# An antibody Fv against the UPF0235 protein COU51_00825

The target was the UPF0235 protein COU51_00825, or possibly one domain of it. All structures and binding outcomes here came from computation, and none was measured.

Target sequence: MLINIKVIPNAKREQIKKTESGLRVYVNTPPEGGRANKAVIKLLSKELDVPKSKIEIISGEKSREKIIKINR

Starting Fv: VH: EVQLVQSGGGLVKPGGSLRLSCAASGITFSGYAMSWVRQAPGKGLEWVSVIGDEGNTYYADSVKGRFTISRDNSKNTLYLQMNSLRAEDTAVYYCARSNNLYSPWGGFEYWGQGTLVTVSS VL: DIQMTQSPSSLSASVGDRVTITCRASQSVGANLNWYQQKPGKAPKLLIYAAKHLESGVPSRFSGSGSETEFTLTISSLHPDDFATYYCQQTLLNTPTTFGQGTKVEIK

The site lay mostly on β-strands: the N-terminal stretch from M1 to N4, K18 and L23 on either side of the T19–G22 loop, and I58, S59, I67 and K69. The antibody's heavy and light chains are labelled HC and LC, and numbering is sequential along each chain rather than following an antibody scheme. Each design was built on and compared with the template, the best sequence so far, which at first was the starting Fv.

## CDR-H3 and neighbouring light-chain contacts

Design 1 made the swap HC S103G, and computed binding went down. The serine, in CDR-H3, had rested against target S21, whereas glycine only brushed target E20. Removing the side chain probably cost that small contact and may also have loosened the loop.

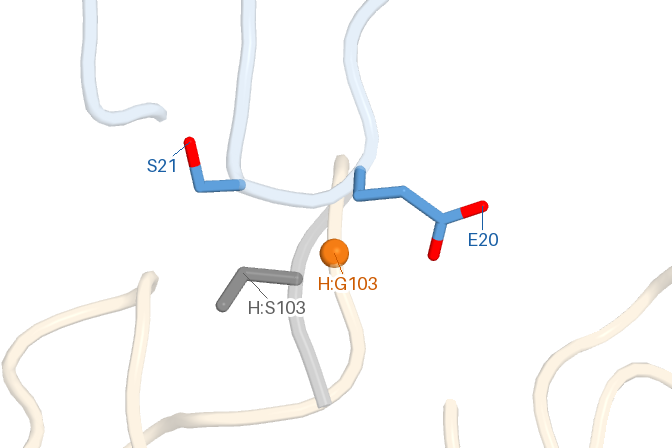
HC S103G near target E20 and S21, with the old side chain in gray, the new one in orange and target residues in blue, as in all close-ups. Here and below, any dashes link polar atoms that lie close in one sampled model; some don't hold up in repeat predictions, and the text doesn't count them.

Design 2 paired HC Y102S with LC H53L in CDR-L2, and was computed to be strongly unfavorable. The tyrosine had lain against target I3, K18, G22 and L23, with a backbone hydrogen bond to G22. Serine lost that bond and the K18 contact, though it bonded to the backbone of target N4. Leucine still touched target I58 but could not replace the histidine's hydrogen bond to its backbone. HC L101, HC S103 and LC Y49 also lost contacts, and either swap could have been responsible.

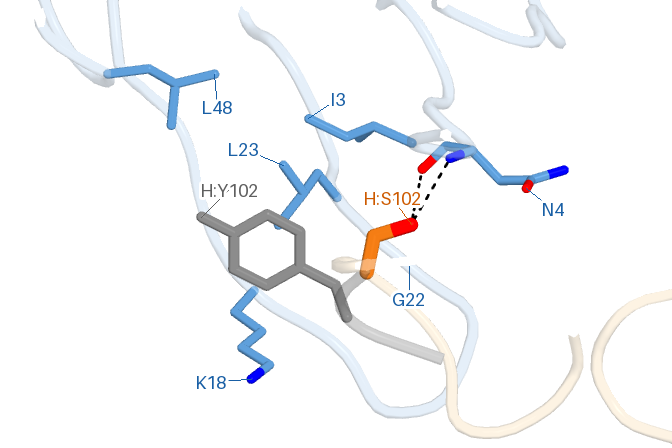
HC Y102S with target I3, N4, K18, G22, L23 and L48.

With HC N99D and HC L101F in design 3, computed binding fell sharply. Both original residues had hydrogen-bonded backbone to backbone with target L2, much as neighbouring strands do, and the leucine had covered target M1 and I3. The variant could not be placed reliably. A charge or a bulky ring may have disturbed the close pairing.

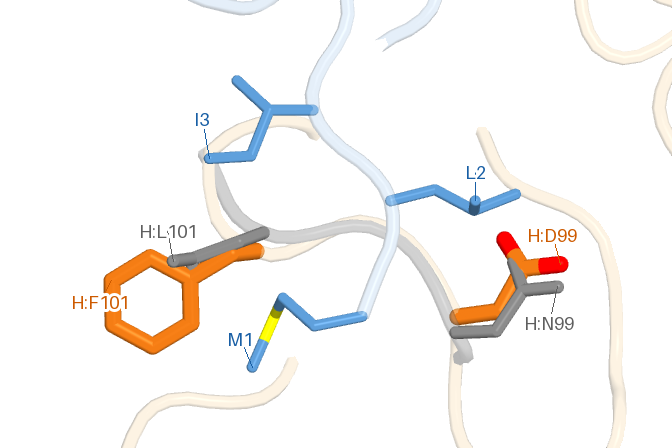
HC N99D and HC L101F beside target M1, L2 and I3.

The single swap HC N100D, design 4, was computed to be unfavorable. Asparagine had hydrogen-bonded to target N4, while aspartate only grazed L2 and N4, and the bond from LC N32 to target N4 disappeared too. Aspartate is similar in size but charged, and its side chain cannot donate a hydrogen bond, which may explain the loss.

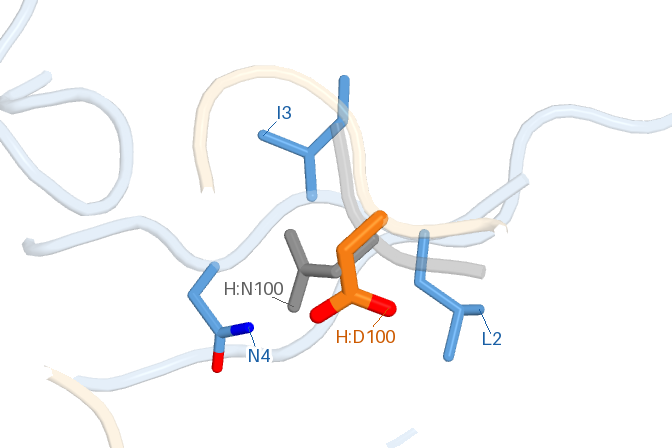
HC N100D beside target L2, I3 and N4.

Design 5 combined HC N100G with HC S103T, and computed binding dropped. Glycine gave up the bond to target N4 and kept only a faint contact with L2. Threonine met target S21 as serine had. The contacts pointed toward the glycine, but the swaps were not tested separately.

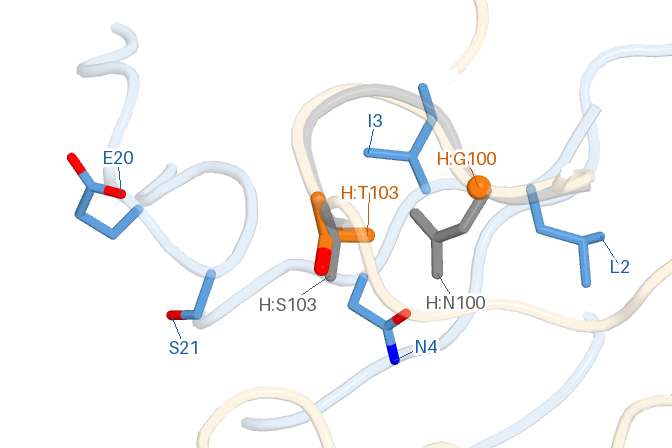
HC N100G and HC S103T with target L2, I3, N4, E20 and S21.

HC N100K, in design 6, sent computed binding far down. Lysine kept a hydrogen bond to target N4 and added contact with L2 and N4. However, the Fv shifted, HC Y102 left target I3, and LC N32 lost its bond to target N4. The long, charged side chain apparently fitted only at its neighbours' expense.

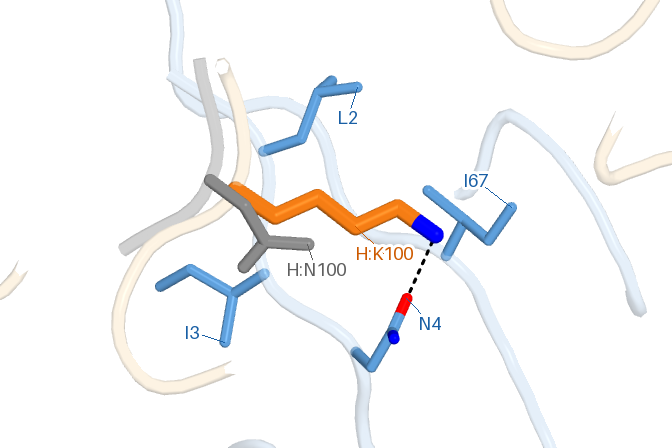
HC N100K among target L2, I3, N4 and I67.

Design 7, HC Y102D with LC A31F, was computed to be highly unfavorable. The alanine, in CDR-L1, had sat just within reach of target S59 and I67, and the tyrosine had made the broad contact around target I3 and L23. No dependable binding arrangement emerged. Aspartate was plausibly a poor match for those nonpolar residues, although the phenylalanine could also have interfered.

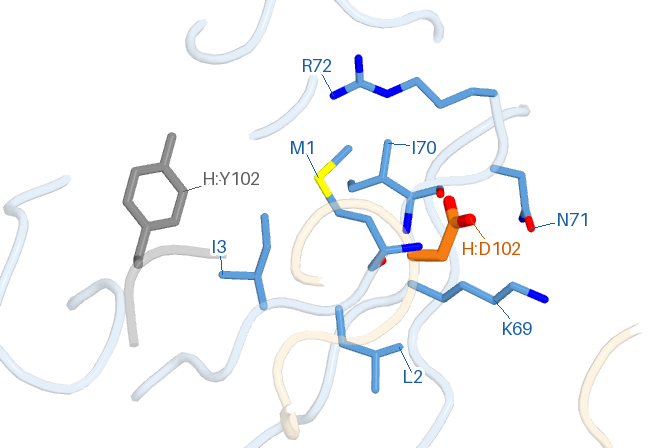
HC Y102D, with the variant laid onto the template's pose and target M1, L2, I3, K69, I70, N71 and R72 drawn.

## The light-chain face and its boundary with CDR-H3

Design 8 carried LC A31V and left computed binding essentially unchanged. Like alanine, valine only skimmed target S59 and I67, so the extra nonpolar bulk seemed to add little. The hydrogen bond from LC N32 to target N4 was lost without evident cost. The starting Fv remained the template.

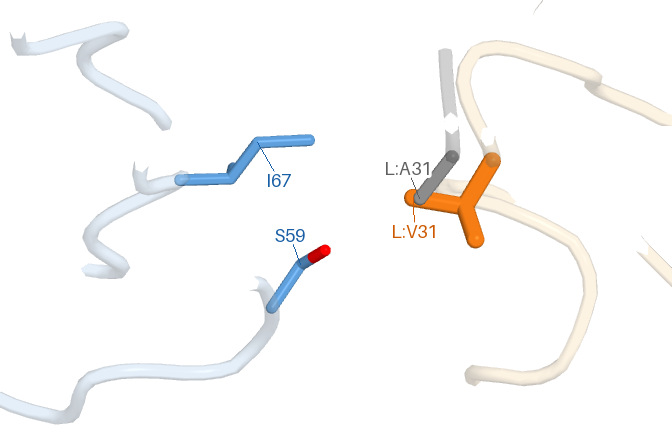
LC A31V near target S59 and I67.

Computed binding fell steeply in design 9, which joined HC L101I to LC Y49R. The framework tyrosine had lain across target L2, I58 and K69 and hydrogen-bonded to K69, while the leucine had covered target M1 and I3. The new complex could not be modelled with confidence. Arginine would bring positive charge near target K69, and isoleucine would branch close to the paired backbone, so both were possible causes.

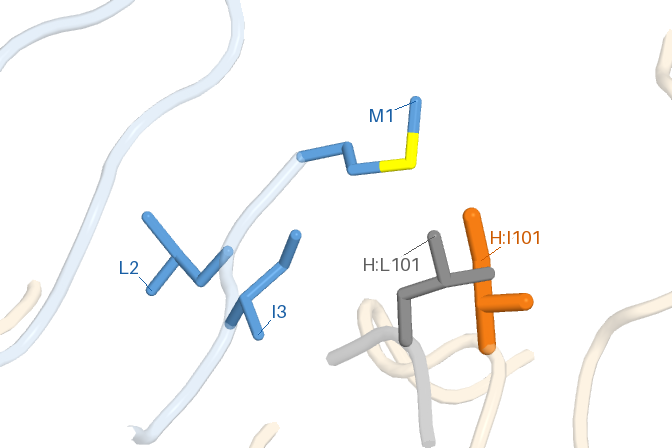
HC L101I beside target M1, L2 and I3, with the variant laid onto the template's pose.

In design 10, LC K52F in CDR-L2 and LC N94Y in CDR-L3 were together computed to be unfavorable. The lysine had made no lasting contact, and phenylalanine just reached target I58. Tyrosine turned the asparagine's slight touch on target S21 into a firmer contact with a hydrogen bond. These added contacts did not explain the decline.

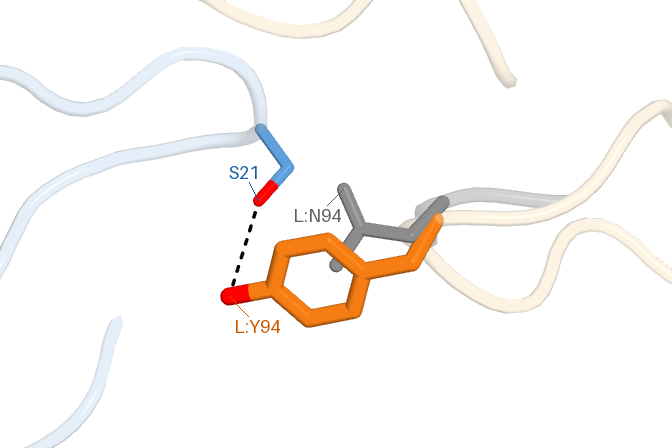
LC N94Y next to target S21.

## The heavy chain along the first strand and the E20 loop

Design 11 introduced HC N99M and HC N100T, and computed binding went up. Methionine preserved the backbone bond and contact with target L2, and its flexible, nonpolar side chain may have suited that leucine better than an amide did. Threonine lost the hydrogen bond to target N4 and only brushed L2 and N4, so that bond was dispensable in this pairing. Neither swap could be credited alone, and both entered the template.

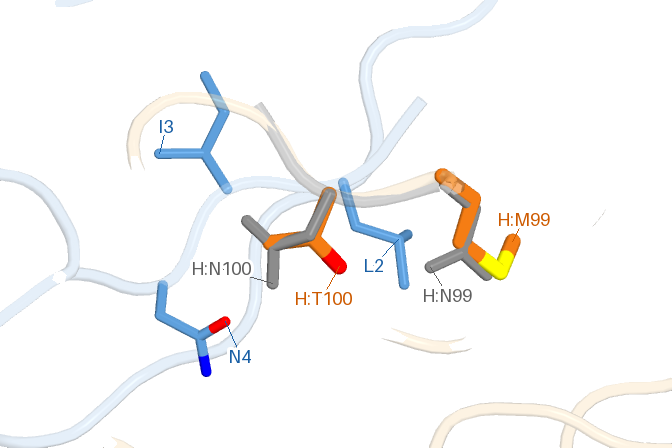
HC N99M and HC N100T along target L2, I3 and N4.

Design 12 placed HC Y58R in CDR-H2, and computed binding declined. Tyrosine had scarcely reached target E20, whereas arginine formed a salt bridge with it. The contacts did not account for the result, though an exposed ion pair often gains little because both partners must shed water.

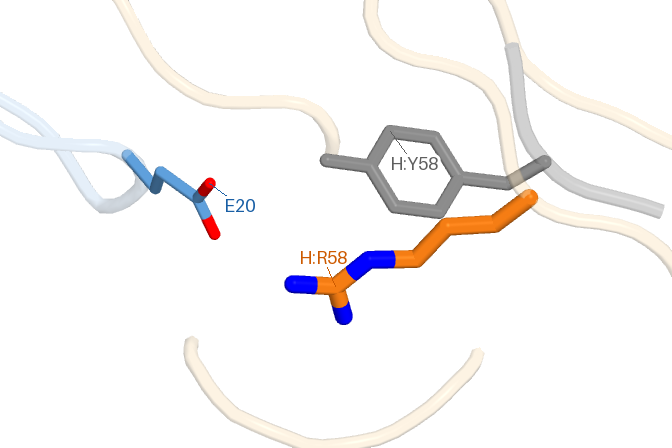
HC Y58R facing target E20.

HC M99I with HC T100W, design 13, was computed to be very unfavorable. Methionine had been paired with target L2, and threonine had sat lightly beside L2 and N4. The variant's position on the target was uncertain. Tryptophan may have been too large, as lysine had seemed to be, but isoleucine's branching could also have hindered the pairing.

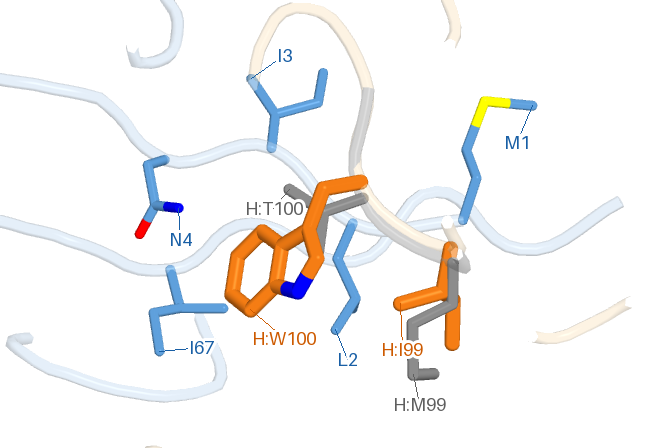
HC M99I and HC T100W with target M1, L2, I3, N4 and I67.

Design 14 tried HC M99I with HC S103L, and computed binding dropped a long way. The swaps replaced the residues that met target L2 and S21, and no reliable complex was found. Sharing isoleucine with design 13 made it a suspect, but leucine could equally have crowded the target loop.

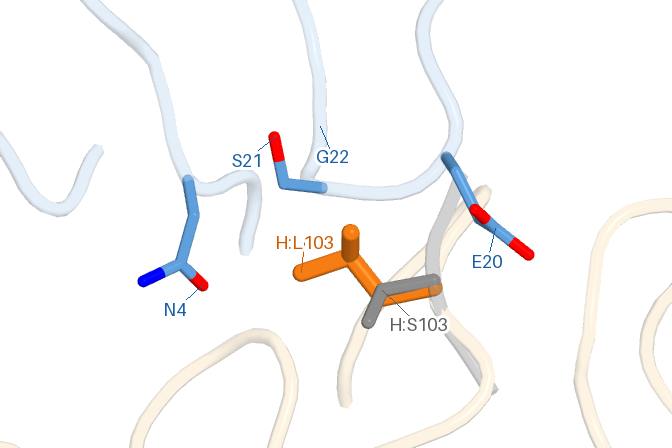
HC S103L near target N4, E20, S21 and G22.

## Light-chain positions and CDR-H1

Design 15 made the swap LC L93S in CDR-L3, which was computed to be favorable. Leucine had pressed against target N4 and S21, and serine kept only the S21 contact. Both target residues are polar, so a small hydroxyl side chain probably suited them better than a larger hydrocarbon. This design became the template.

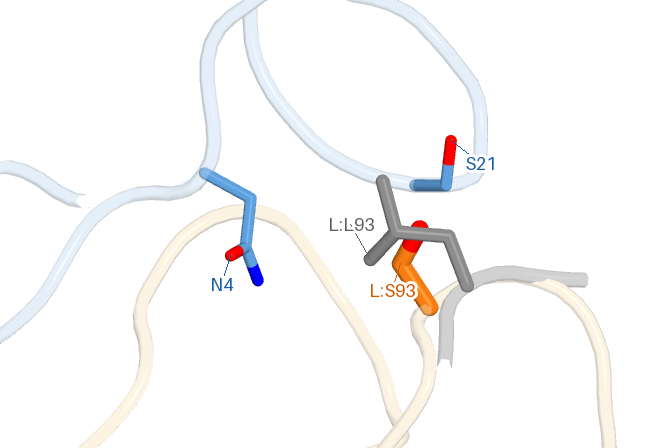
LC L93S beside target N4 and S21.

With HC Y32S in CDR-H1 and LC A31D, design 16 raised computed binding. Serine gave up the tyrosine's contact with target M1. Aspartate, where alanine had made only glancing contacts, settled against target S59 and hydrogen-bonded to it. LC S93 also gained contact with target N4 and a hydrogen bond to the backbone of S21. A carboxylate is a natural partner for a serine hydroxyl, but its contribution was not isolated. Both swaps were carried into the template.

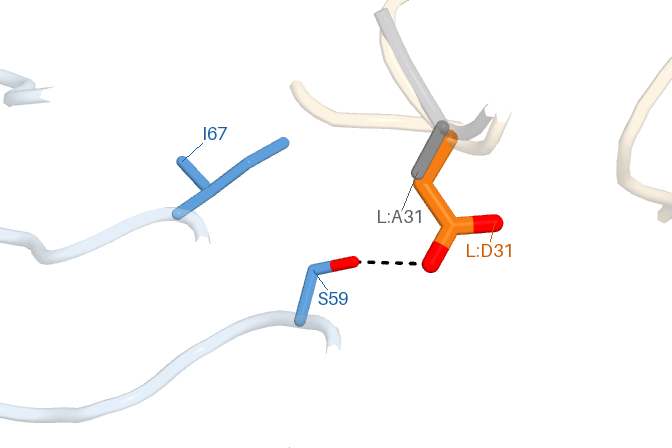
LC A31D with target S59 and I67.

Design 17 combined LC Y49A with LC S93N, and computed binding went down sharply. Alanine removed the ring that had spanned target L2, I58 and K69, along with its bond to K69. Asparagine enlarged the residue fitted against target N4 and S21. The Fv could no longer be positioned reliably. Losing the ring seemed the likelier cause, though the two effects could not be separated.

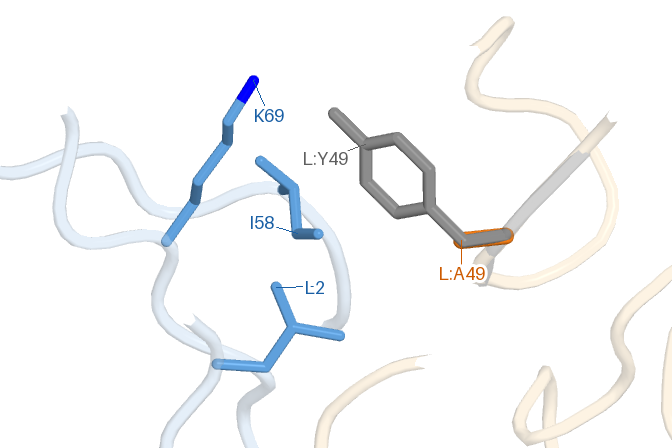
LC Y49A near target L2, I58 and K69, with the variant laid onto the template's pose.

## The resulting complex

Design 16 was the best overall, with computed binding far above that of the starting Fv and a confidently predicted interface. It carried HC Y32S, N99M and N100T, and LC A31D and L93S. In its model, the unchanged HC E54 formed a salt bridge with target K18, and HC R97 lay against target M1.

Final Fv: VH: EVQLVQSGGGLVKPGGSLRLSCAASGITFSGSAMSWVRQAPGKGLEWVSVIGDEGNTYYADSVKGRFTISRDNSKNTLYLQMNSLRAEDTAVYYCARSMTLYSPWGGFEYWGQGTLVTVSS VL: DIQMTQSPSSLSASVGDRVTITCRASQSVGDNLNWYQQKPGKAPKLLIYAAKHLESGVPSRFSGSGSETEFTLTISSLHPDDFATYYCQQTLSNTPTTFGQGTKVEIK

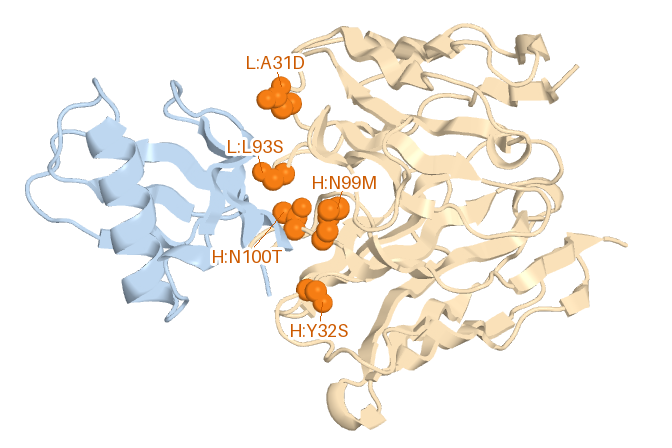
The whole final complex, with the target in pale blue, the Fv in pale orange and side chains that differ from the start as orange spheres.

## What this target wants from a binder

The predictions favored a CDR-H3 that paired its backbone with target L2 through HC 99 and 101, and with target G22 through HC 102. The preferred side chains were methionine at HC 99 alongside a compact, uncharged threonine at HC 100, leucine at HC 101 over target M1 and I3, and tyrosine at HC 102 against target I3, K18 and L23. On the light chain, Y49 spanned target L2, I58 and K69, and H53 bonded to the backbone of target I58. Every design replacing HC L101, HC Y102, LC Y49 or LC H53 had much lower computed binding, although each contained a second swap.

Around the target's serines, the predictions favored small polar residues: serine at HC 103 and LC 93 beside S21 and, less certainly, aspartate at LC 31 beside S59.

They argued against aspartate or lysine at HC 100, glycine at HC 103 and arginine at HC 58. Evidence from paired swaps also cautioned against isoleucine at HC 99 and added bulk in CDR-H3. An extra hydrogen bond or salt bridge did not by itself ensure better computed binding.